# Fitting a minibinder to a clostridial cupin

The site on this cupin domain-containing protein from Clostridia poses a problem of mixed chemistry. Aromatic and aliphatic side chains lie among charged groups and exposed backbone, so a binder must cover greasy surface without stranding polar atoms.

Target sequence: MIVRKLNDVQEFPVTQLVYKGQSLSMEGVGIRWLTHKGIGEANYKHNFAIRYFTIQPHCIIPSHDHEYVEGVFILKGKIRAISGEEETVLEPNDLLYVPSWEAHYLENIGEEEAAFICCIDCLGDKGNCMPGVKTNKC

The starting binder has 92 residues and meets the site with three helices and a C-terminal loop: GKKEKALVKRLIQLLYDAAFLQDYFYDQLIKKGDYKDAKETLKMLKKTIKVLKQQKYAEKHGLKADVKKAEKVIKAARKLNSKGAKKVPWPV

Predicted structure:
């Protein structure tokens, strides 16, 4: 059993992503990797990652796509989402599912910090979400 | 005791987190041509893995873990990883 207490997991700023060969910048976005490919021993092997995201008021994750599918479950705040050609507003306890290669955009349209859980399929060993622990470098 | 066992398990997880990020940052810094920062990151990764192996060995064999050494390494690794996070893209 592995337990992940939120305050134990370091939050990092998300300042850049890559989309169609271009680096896109963003502000006010934080990530915590609650699970990842390197968590625990080999018997905890899994092909997904669970991330905890924050978005500050009026900040955005700009439109981008990827091969891996993702589920976004809103914990707090009010998020405007554009996915494909559709637009919606997500509130706490709403889930957004983004299929493979569908472009998506998330904006905190509220006045308080928004937070959500992001679950992604890491495509086994081929996923961009799972840079592994490389013990052979030692 | 139960408290000591829980603390060692927590420290092992925090060392795994640090190593996972250091491995990712090393690869990204190499791709970017920042070889000075990549070398510093690899140095820290080797130290993090060494302490991780020591903590795991102590847990497996019921030995007393060096908690202060693990905490010192975690603090140093987190500081370096915060610097790295500002220089590389993330899978979002």
């Amino acid at each position: 059993m592995i337990v992940r207490k939120l305050n134990d997991v370091q939050e990092f700023p998300v300042t850049q992503l890559v989309y169609k060969g271009q680096s896109l910048s963003m502000e006010g976005v934080g990530i915590r990797w609650l699970t990842h490919k390197g968590i625990g021993e080999a018997n905890y092997k899994h092909n997904f990652a669970i991330r905890y995201f924050t978005i500050q008021p009026h900040c955005i994750i700009p439109s981008h796509d990827h091969e891996y599918v993702e589920g976004v479950f809103i914990l707090k705040g009010k998020i405007r989402a554009i996915s494909g050609e559709e637009e919606t507003v997500l509130e706490p306890n709403d889930l957004l599912y983004v299929p493979s290669w569908e472009a998506h955009y998330l904006e905190n349209i509220g006045e308080e910090e928004a937070a959500f859980i992001c679950c992604i399929d890491c495509l086994g060993d081929k996923g961009n979400c799972m840079p592994g622990v490389k013990t052979n470098k030692c | 005791g139960k408290k000591e066992k829980a603390l060692v398990k927590r420290l092992i997880q925090l060392l795994y987190d640090a190593a996972f990020l250091q491995d990712y940052f090393y690869d990204q810094l190499i791709k970017k041509g920042d070889y000075k920062d990549a070398k510093e990151t690899l140095k820290m990764l080797k130290k993090t893995i060494k302490v991780l192996k020591q903590q795991k060995y102590a847990e497996k064999h019921g030995l007393k873990a060096d908690v202060k050494k693990a905490e010192k390494v975690i603090k140093a690794a987190r500081k370096l990883n915060s610097k790295g996070a500002k220089k590389v893209p993330w899978p979002v």

All structures and binding outcomes here are computed, not measured. Each design is made from the best so far, the working design, and compared with it. Substituted residues always belong to the binder, and the partners they touch to the target.

## Asp17Leu, Phe20His, Ser82Tyr

The first design has leucine in place of Asp17, histidine in place of Phe20 and tyrosine in place of Ser82. Asp17 forms a salt bridge with the target's Arg4 and a hydrogen bond with His36, Phe20 rests on Trp33, His36 and Met130, and Ser82 hydrogen-bonds to Gln10.

Predicted affinity falls sharply. The variant has no reliable placement, so there are no new contacts to read. Losing a charge pair and a hydrophobic contact together may be too much.

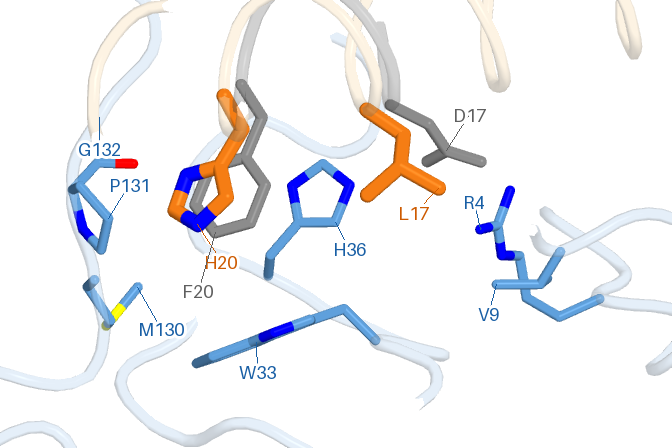
His20 and Leu17, laid onto the earlier pose near the target's Arg4, Trp33 and His36, with old side chains gray, new ones orange and target residues blue. Only one of the repeated predictions is pictured each time, with dashes for its possible hydrogen bonds; the text goes by what most predictions agree on, which may be fewer bonds.

## Gln13Asn, Leu14Gln, Trp90Leu

Next come asparagine in place of Gln13, glutamine in place of Leu14 and leucine in place of Trp90. The first two touch the target's Ile2 and Asp8, respectively. Trp90 covers Phe12, Val14 and Trp33 and bonds to the backbones of Pro13 and Gln16.

Against the target, this design shows a large predicted gain and becomes the working design. Asn13 reaches Ile39, and Gln14 stays on Asp8, plausibly a better neighbor for an amide. Leu90 keeps only Val14 and the Gln16 backbone bond, so added contact at this position cannot explain the gain.

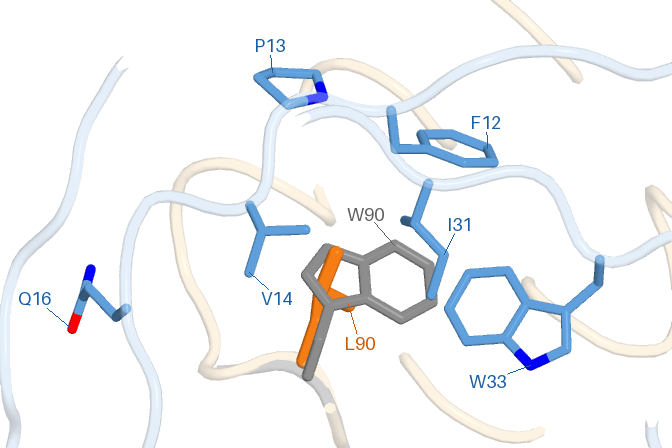
Leucine in place of Trp90, with the target's Phe12, Val14 and Trp33.

## Asn13Gln, Leu90Trp

Glutamine returns in place of Asn13, which touches the target's Ile39, and tryptophan in place of Leu90, which sits on Val14.

I'd call this a loss for predicted binding, although Trp90 regains its contacts and Gln13 hydrogen-bonds to Arg4 and the Val3 backbone. Since the binder's Gln14 remains, Asn13, Leu90 or both evidently contribute to the earlier gain.

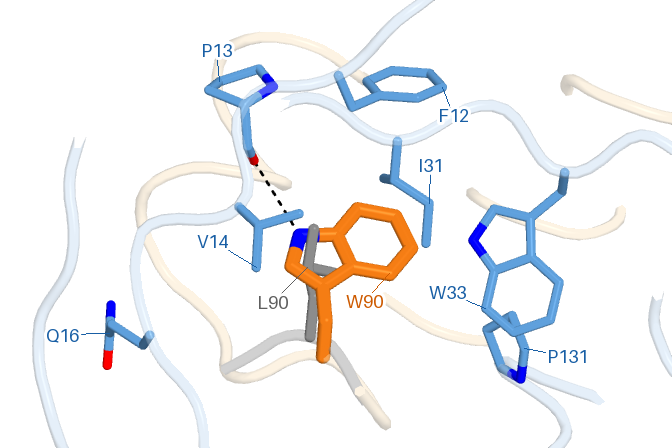
Tryptophan in place of Leu90, beside the target's Phe12, Pro13 and Trp33.

## Phe20His, Lys56Gln, Leu90Gln

Here we have histidine in place of Phe20, glutamine in place of Lys56 and glutamine in place of Leu90. The old residues supply, in order, packing around the target's Trp33, a salt bridge to Glu41 and packing on Val14.

The design is modelled as a much weaker binder. His20 leaves Trp33 for Gly38, Gln56 only grazes Glu41, and Gln90 retains just its backbone bond. Putting polar groups at two hydrophobic contacts is a likely cost.

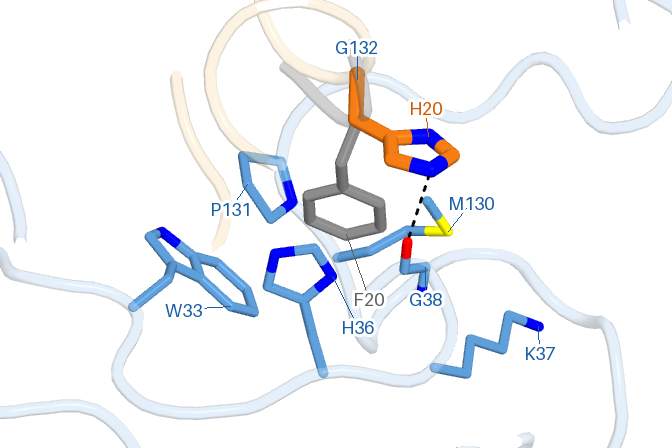
Histidine in place of Phe20, among the target's Trp33, Gly38 and Met130.

## Asp17Gly, Lys56Ser

Glycine in place of Asp17 and serine in place of Lys56 alter the partners of the target's Arg4 and His36, and of Glu41, respectively.

Computed affinity comes out far behind, with no dependable pose. Both designs lacking Asp17 behave this way, which suggests that its carboxylate helps locate the binder. Glycine may also loosen the first helix.

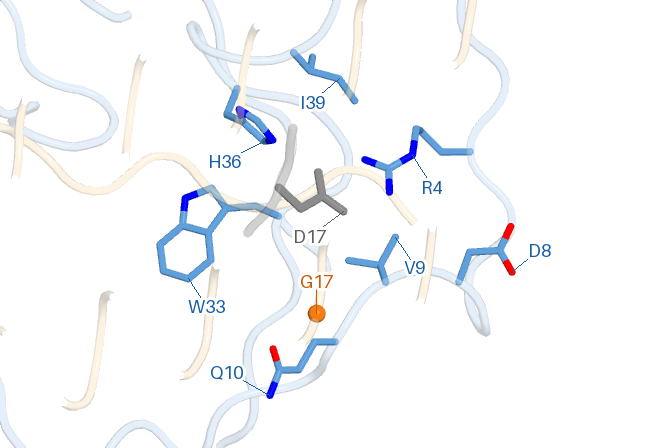
Glycine in place of Asp17, laid onto the earlier pose near the target's Arg4 and His36.

## Phe20Glu, Asn81Leu, Leu90Trp

This design puts glutamate in place of Phe20, leucine in place of Asn81 and tryptophan in place of Leu90. These positions lie against the target's Trp33, Phe12 and Val14, respectively.

The prediction is for weakened binding. Glu20 bonds to the Gly132 backbone but abandons Trp33 and Met130, Leu81 stays on Phe12, and Trp90 spreads as far as Ile31 and Met130. The extra coverage may not repay bringing a charge beside greasy surface.

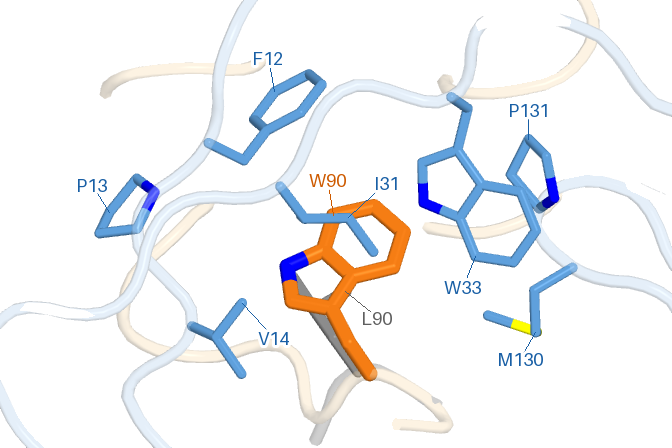
Tryptophan in place of Leu90, with the target's Phe12, Ile31, Trp33 and Met130.

## Arg10Lys, Tyr26Arg, Leu90Phe

Now lysine goes in place of Arg10, arginine in place of Tyr26 and phenylalanine in place of Leu90. Arg10 touches the target's Lys5 and pairs with Asp8, Tyr26 leans on Val133, and Leu90 on Val14.

Predicted affinity goes down. Lys10 touches Asp8 without a salt bridge, Arg26 finds no lasting partner, and Phe90 adds Ile31 and Trp33. The lost contacts could be responsible, though a ring at binder position 90 again accompanies a decline.

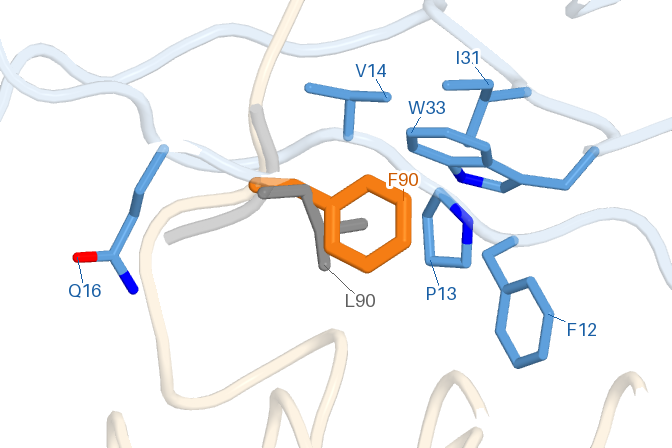
Phenylalanine in place of Leu90, near the target's Val14, Ile31 and Trp33.

## Tyr24Val, Lys86Phe

Valine in place of Tyr24 changes a residue lying on the target's Met130 and Pro131. Phenylalanine in place of Lys86 changes one that only brushes Thr15 and Gln16.

Modelling gives a large loss in affinity. The pose shifts, Val24 holds no partner, and Phe86 just skims Pro13. Valine is probably too short to cover the surface under the tyrosine ring.

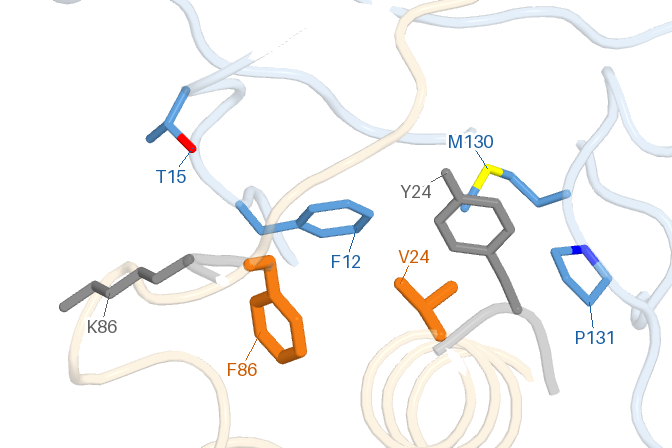
Val24 and Phe86, with the target's Phe12, Thr15, Met130 and Pro131.

## Leu52Met, Arg78Gln, Val92Ala

The substitutions are methionine in place of Leu52, glutamine in place of Arg78 and alanine in place of Val92. Leu52 touches the target's Cys138, and Arg78 engages Gln10 and the Asp8 backbone. Val92, the last residue, nests among Val14, Leu17, Phe53 and His64.

I'd count this a setback for predicted binding. In a shifted pose, Met52 loses Cys138, Gln78 loses Asp8, and Ala92 keeps only Val14 and Phe53. Alanine likely underfills the pocket, but any of these losses could matter.

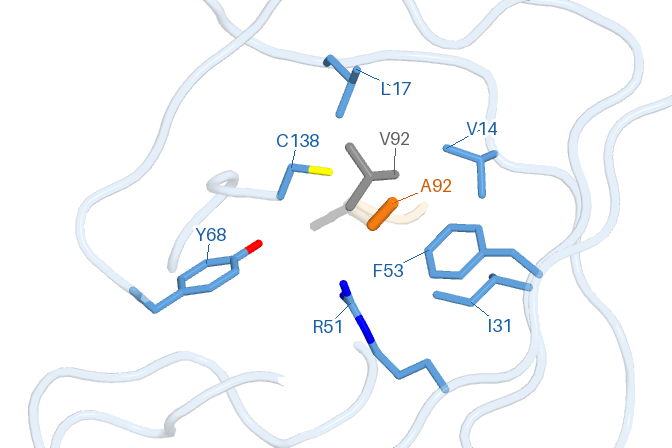
Alanine in place of Val92, amid the target's Val14, Leu17 and Phe53.

## Tyr16Phe, Leu90Val

Phenylalanine goes in place of Tyr16, which lies on the target's Ile39 and Gly40 and bonds to the latter's backbone. Valine goes in place of Leu90, the partner of Val14 and Gln16.

The result is a severely compromised binder in the prediction. Phe16 keeps the packing without the hydrogen bond, while Val90 moves to Phe12 and loses the Gln16 backbone bond. Branching next to the main chain may disturb the binder's loop, though the missing hydroxyl could contribute.

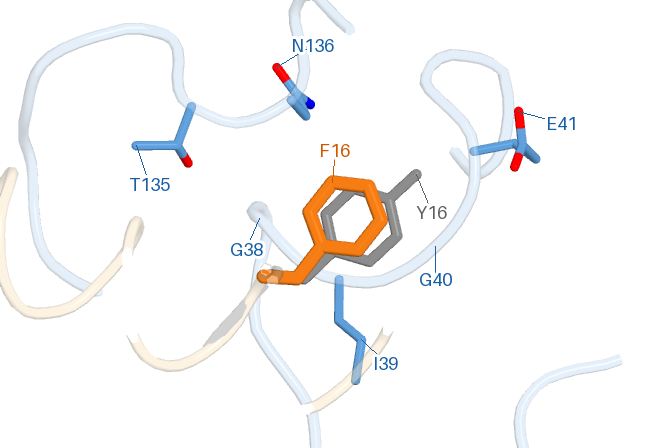
Phenylalanine in place of Tyr16, beside the target's Ile39 and Gly40.

## Tyr16Leu, Phe20Arg, Asp23Val

The first helix takes leucine in place of Tyr16, arginine in place of Phe20 and valine in place of Asp23. The rings cover the target's Ile39 and Trp33 regions, and Asp23 touches Val133 and pairs with Lys137.

Expected affinity trails the working design by a wide margin. The binder adopts a different pose, with Leu16 and Val23 disengaged and Arg20 grazing Phe12. This helix face probably loses too much to stay seated.

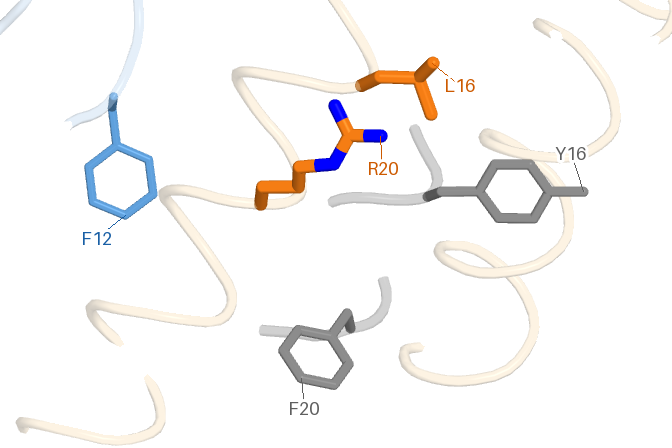
Arg20 and Leu16 near the target's Phe12, with the old binder laid onto the new pose.

## Leu21Met, Lys56Val

Here methionine stands in place of Leu21, which touches the target's Phe12 and Met130, and valine in place of Lys56, the partner of Glu41.

Binding is predicted to improve, and both substitutions carry forward. Met21 also reaches Trp33, perhaps because its flexible chain fits between the rings. Val56 hardly meets Glu41, but the binder's Lys60 takes over the salt bridge. The binder's Tyr16 loses its bond to Gly40, so that bond appears dispensable.

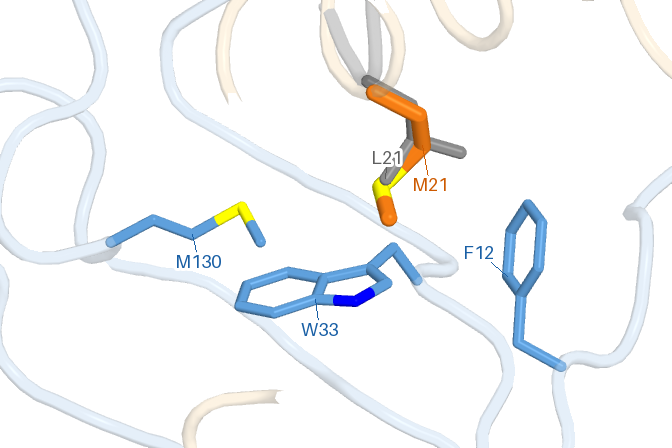
Methionine in place of Leu21, with the target's Phe12, Trp33 and Met130.

## Lys53Tyr, Val92Ile

This design has tyrosine in place of Lys53, which has no regular partner, and isoleucine in place of Val92, now against the target's Leu17, Phe53, Ile61 and His64.

Computed affinity drops. Tyr53 remains unengaged, while Ile92 trades Ile61 for Val14 and makes backbone bonds to Arg51 and Tyr68. The contacts offer no clear explanation, though the pocket may prefer valine's size.

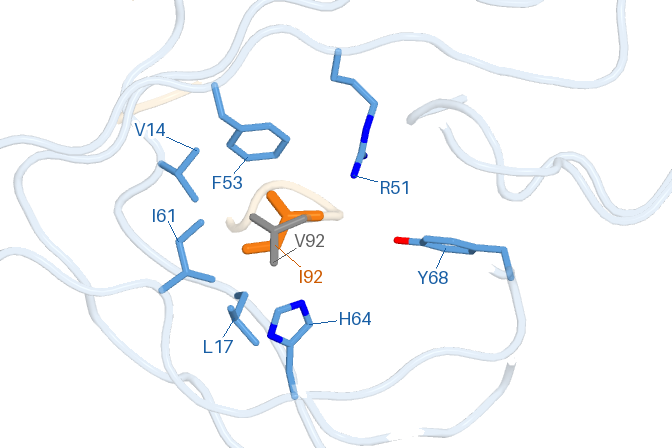
Isoleucine in place of Val92, among the target's Leu17, Phe53 and His64.

## Gln14Tyr, Phe25Tyr

Tyrosine goes in place of Gln14, next to the target's Asp8, and in place of Phe25, which rests on Phe12.

The model reports a loss in affinity. Tyr14 adds a hydrogen bond to Asp8, but Tyr25 nearly leaves Phe12, and the binder's Arg10, Asn13 and Tyr24 each lose a contact. The larger side chains may unsettle the first helix.

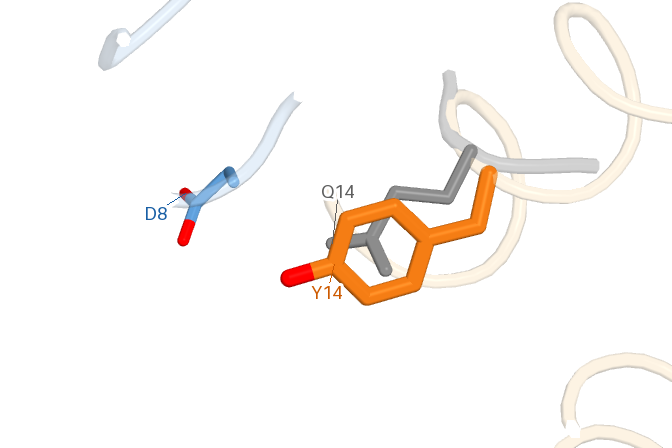
Tyrosine in place of Gln14, beside the target's Asp8.

## Tyr16Leu, Asp23Tyr, Leu90Trp

Next are leucine in place of Tyr16, tyrosine in place of Asp23 and tryptophan in place of Leu90. Tyr16 covers the target's Ile39 and Gly40, Asp23 now only skirts Val133 through Asn136, and Leu90 sits on Val14.

I'd mark this down for predicted binding. Leu16 keeps only Ile39, Tyr23 settles on Val133, and Trp90 again spans Phe12 and Trp33. Tryptophan's broad contact may carry a cost in fit, although it is never tested alone.

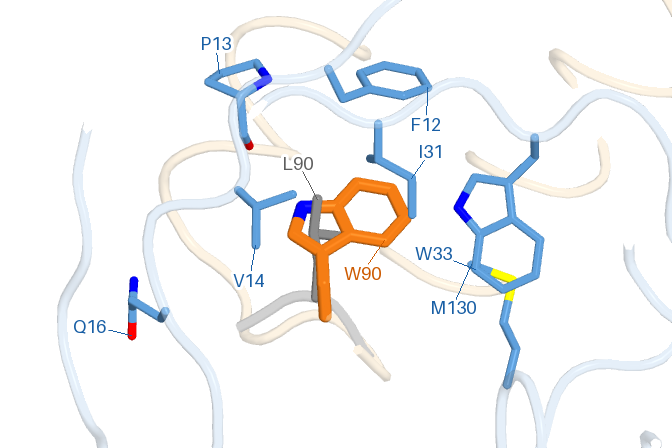
Tryptophan in place of Leu90, with the target's Phe12, Val14, Trp33 and Met130.

## Lys46Asn, Gly84Ile, Lys86Tyr

This design uses asparagine in place of Lys46, isoleucine in place of Gly84 and tyrosine in place of Lys86. Only Lys86 approaches the target, lightly, at Thr15 and Gln16.

It is modelled as an improved binder and becomes the working design. Tyr86 lies on Pro13 and Thr15, and its backbone bonds to Gln16. Asn46 and Ile84 stay off the interface, though replacing glycine may steady the third helix. Phenylalanine at 86 found little purchase earlier, so the new packing may depend on the hydroxyl or on the accompanying residues.

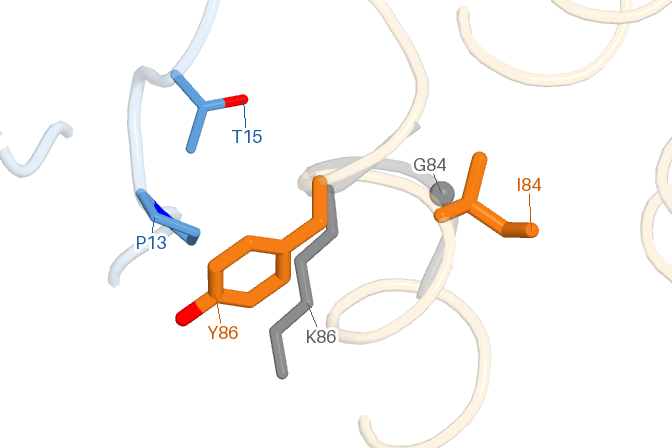
Tyr86 and Ile84, with the target's Pro13 and Thr15.

## Tyr24Met, Lys60Ala, Val92Tyr

Now we have methionine in place of Tyr24, alanine in place of Lys60 and tyrosine in place of Val92. Tyr24 covers the target's Met130 and Pro131, Lys60 pairs with Glu41, and Val92 fills the Phe53 pocket.

Predicted affinity ends up well behind. Met24 slides to Gly132, Ala60 loses Glu41, and Tyr92 leaves Phe53 and His64. The binder's Leu90 also loses its backbone bond, as if an oversized terminal residue were displacing the loop.

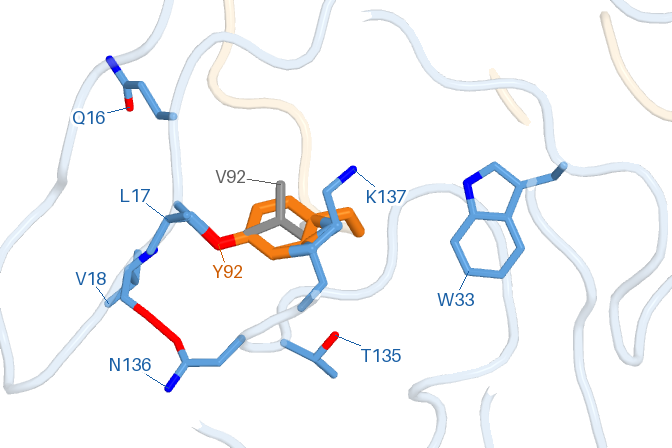
Tyrosine in place of Val92 near the target's Leu17 and Thr135, with the old binder laid onto the new pose.

## Phe20Tyr, Val88Thr

Tyrosine goes in place of Phe20, which touches the target's Trp33, His36, Met130 and Val133. Threonine goes in place of Val88, at the fringe of Thr15 and Gln16.

Predicted binding is essentially unchanged, and the working design stays. Tyr20 keeps His36 and Met130 and gains Gly38, while the binder's Met21 picks up Trp33. Thr88 remains peripheral. Keeping a six-membered ring at 20 seems to preserve enough packing.

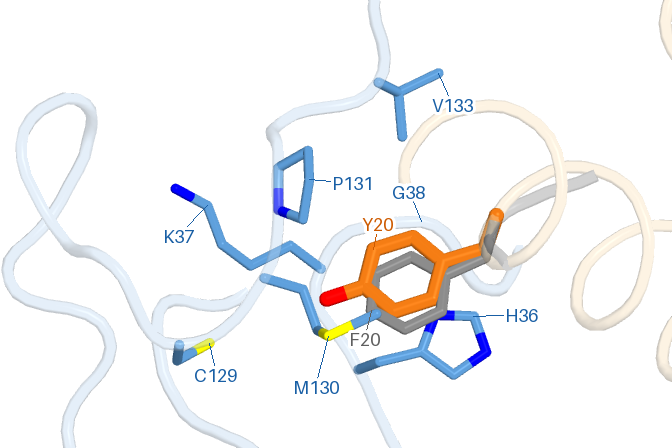
Tyrosine in place of Phe20, beside the target's His36, Gly38 and Met130.

## What this target wants

The best design carries Asn13, Gln14, Met21, Asn46, Val56, Ile84, Tyr86 and Leu90, and is predicted to bind far better than the start, with a confidently modelled interface: GKKEKALVKRLINQLYDAAFMQDYFYDQLIKKGDYKDAKETLKMLNKTIKVLKQQVYAEKHGLKADVKKAEKVIKAARKLNSKIAYKVPLPV

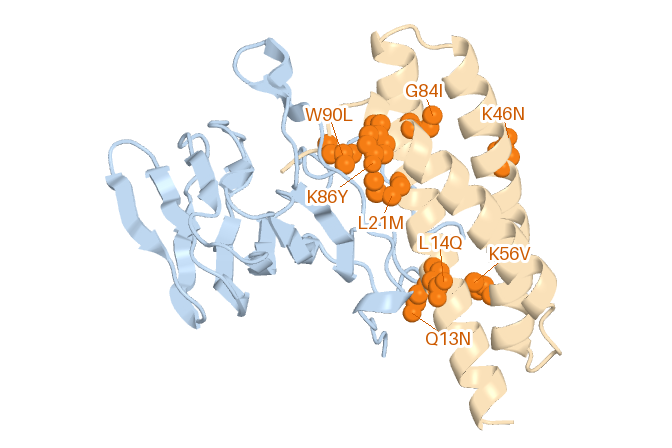
The final complex, with the target pale blue, the binder pale orange and side chains that differ from the start as orange spheres.

Because the substitutions come in groups, these preferences are inferences. On the binder's first helix, the predictions favor Asp17 facing the target's Arg4 and His36, Arg10 paired with Asp8, and small or medium amides at 13 and 14. They favor rings at 16, 20, 24 and 25, with methionine at 21, to cover the target's Ile39, Trp33, Met130, Pro131 and Phe12. Further along the binder, they favor a lysine within reach of the target's Glu41, Arg78 beside Gln10, and Tyr86 over Pro13.

In the binder's terminal loop, the predictions favor moderate aliphatic side chains: Leu90 with its backbone bonded to the target's Gln16, and Val92 in the Phe53 pocket. They argue against removing Asp17, putting histidine or a charge at 20, giving up the ring at 24, resizing residue 92, or enlarging residue 90 simply to touch more of the target.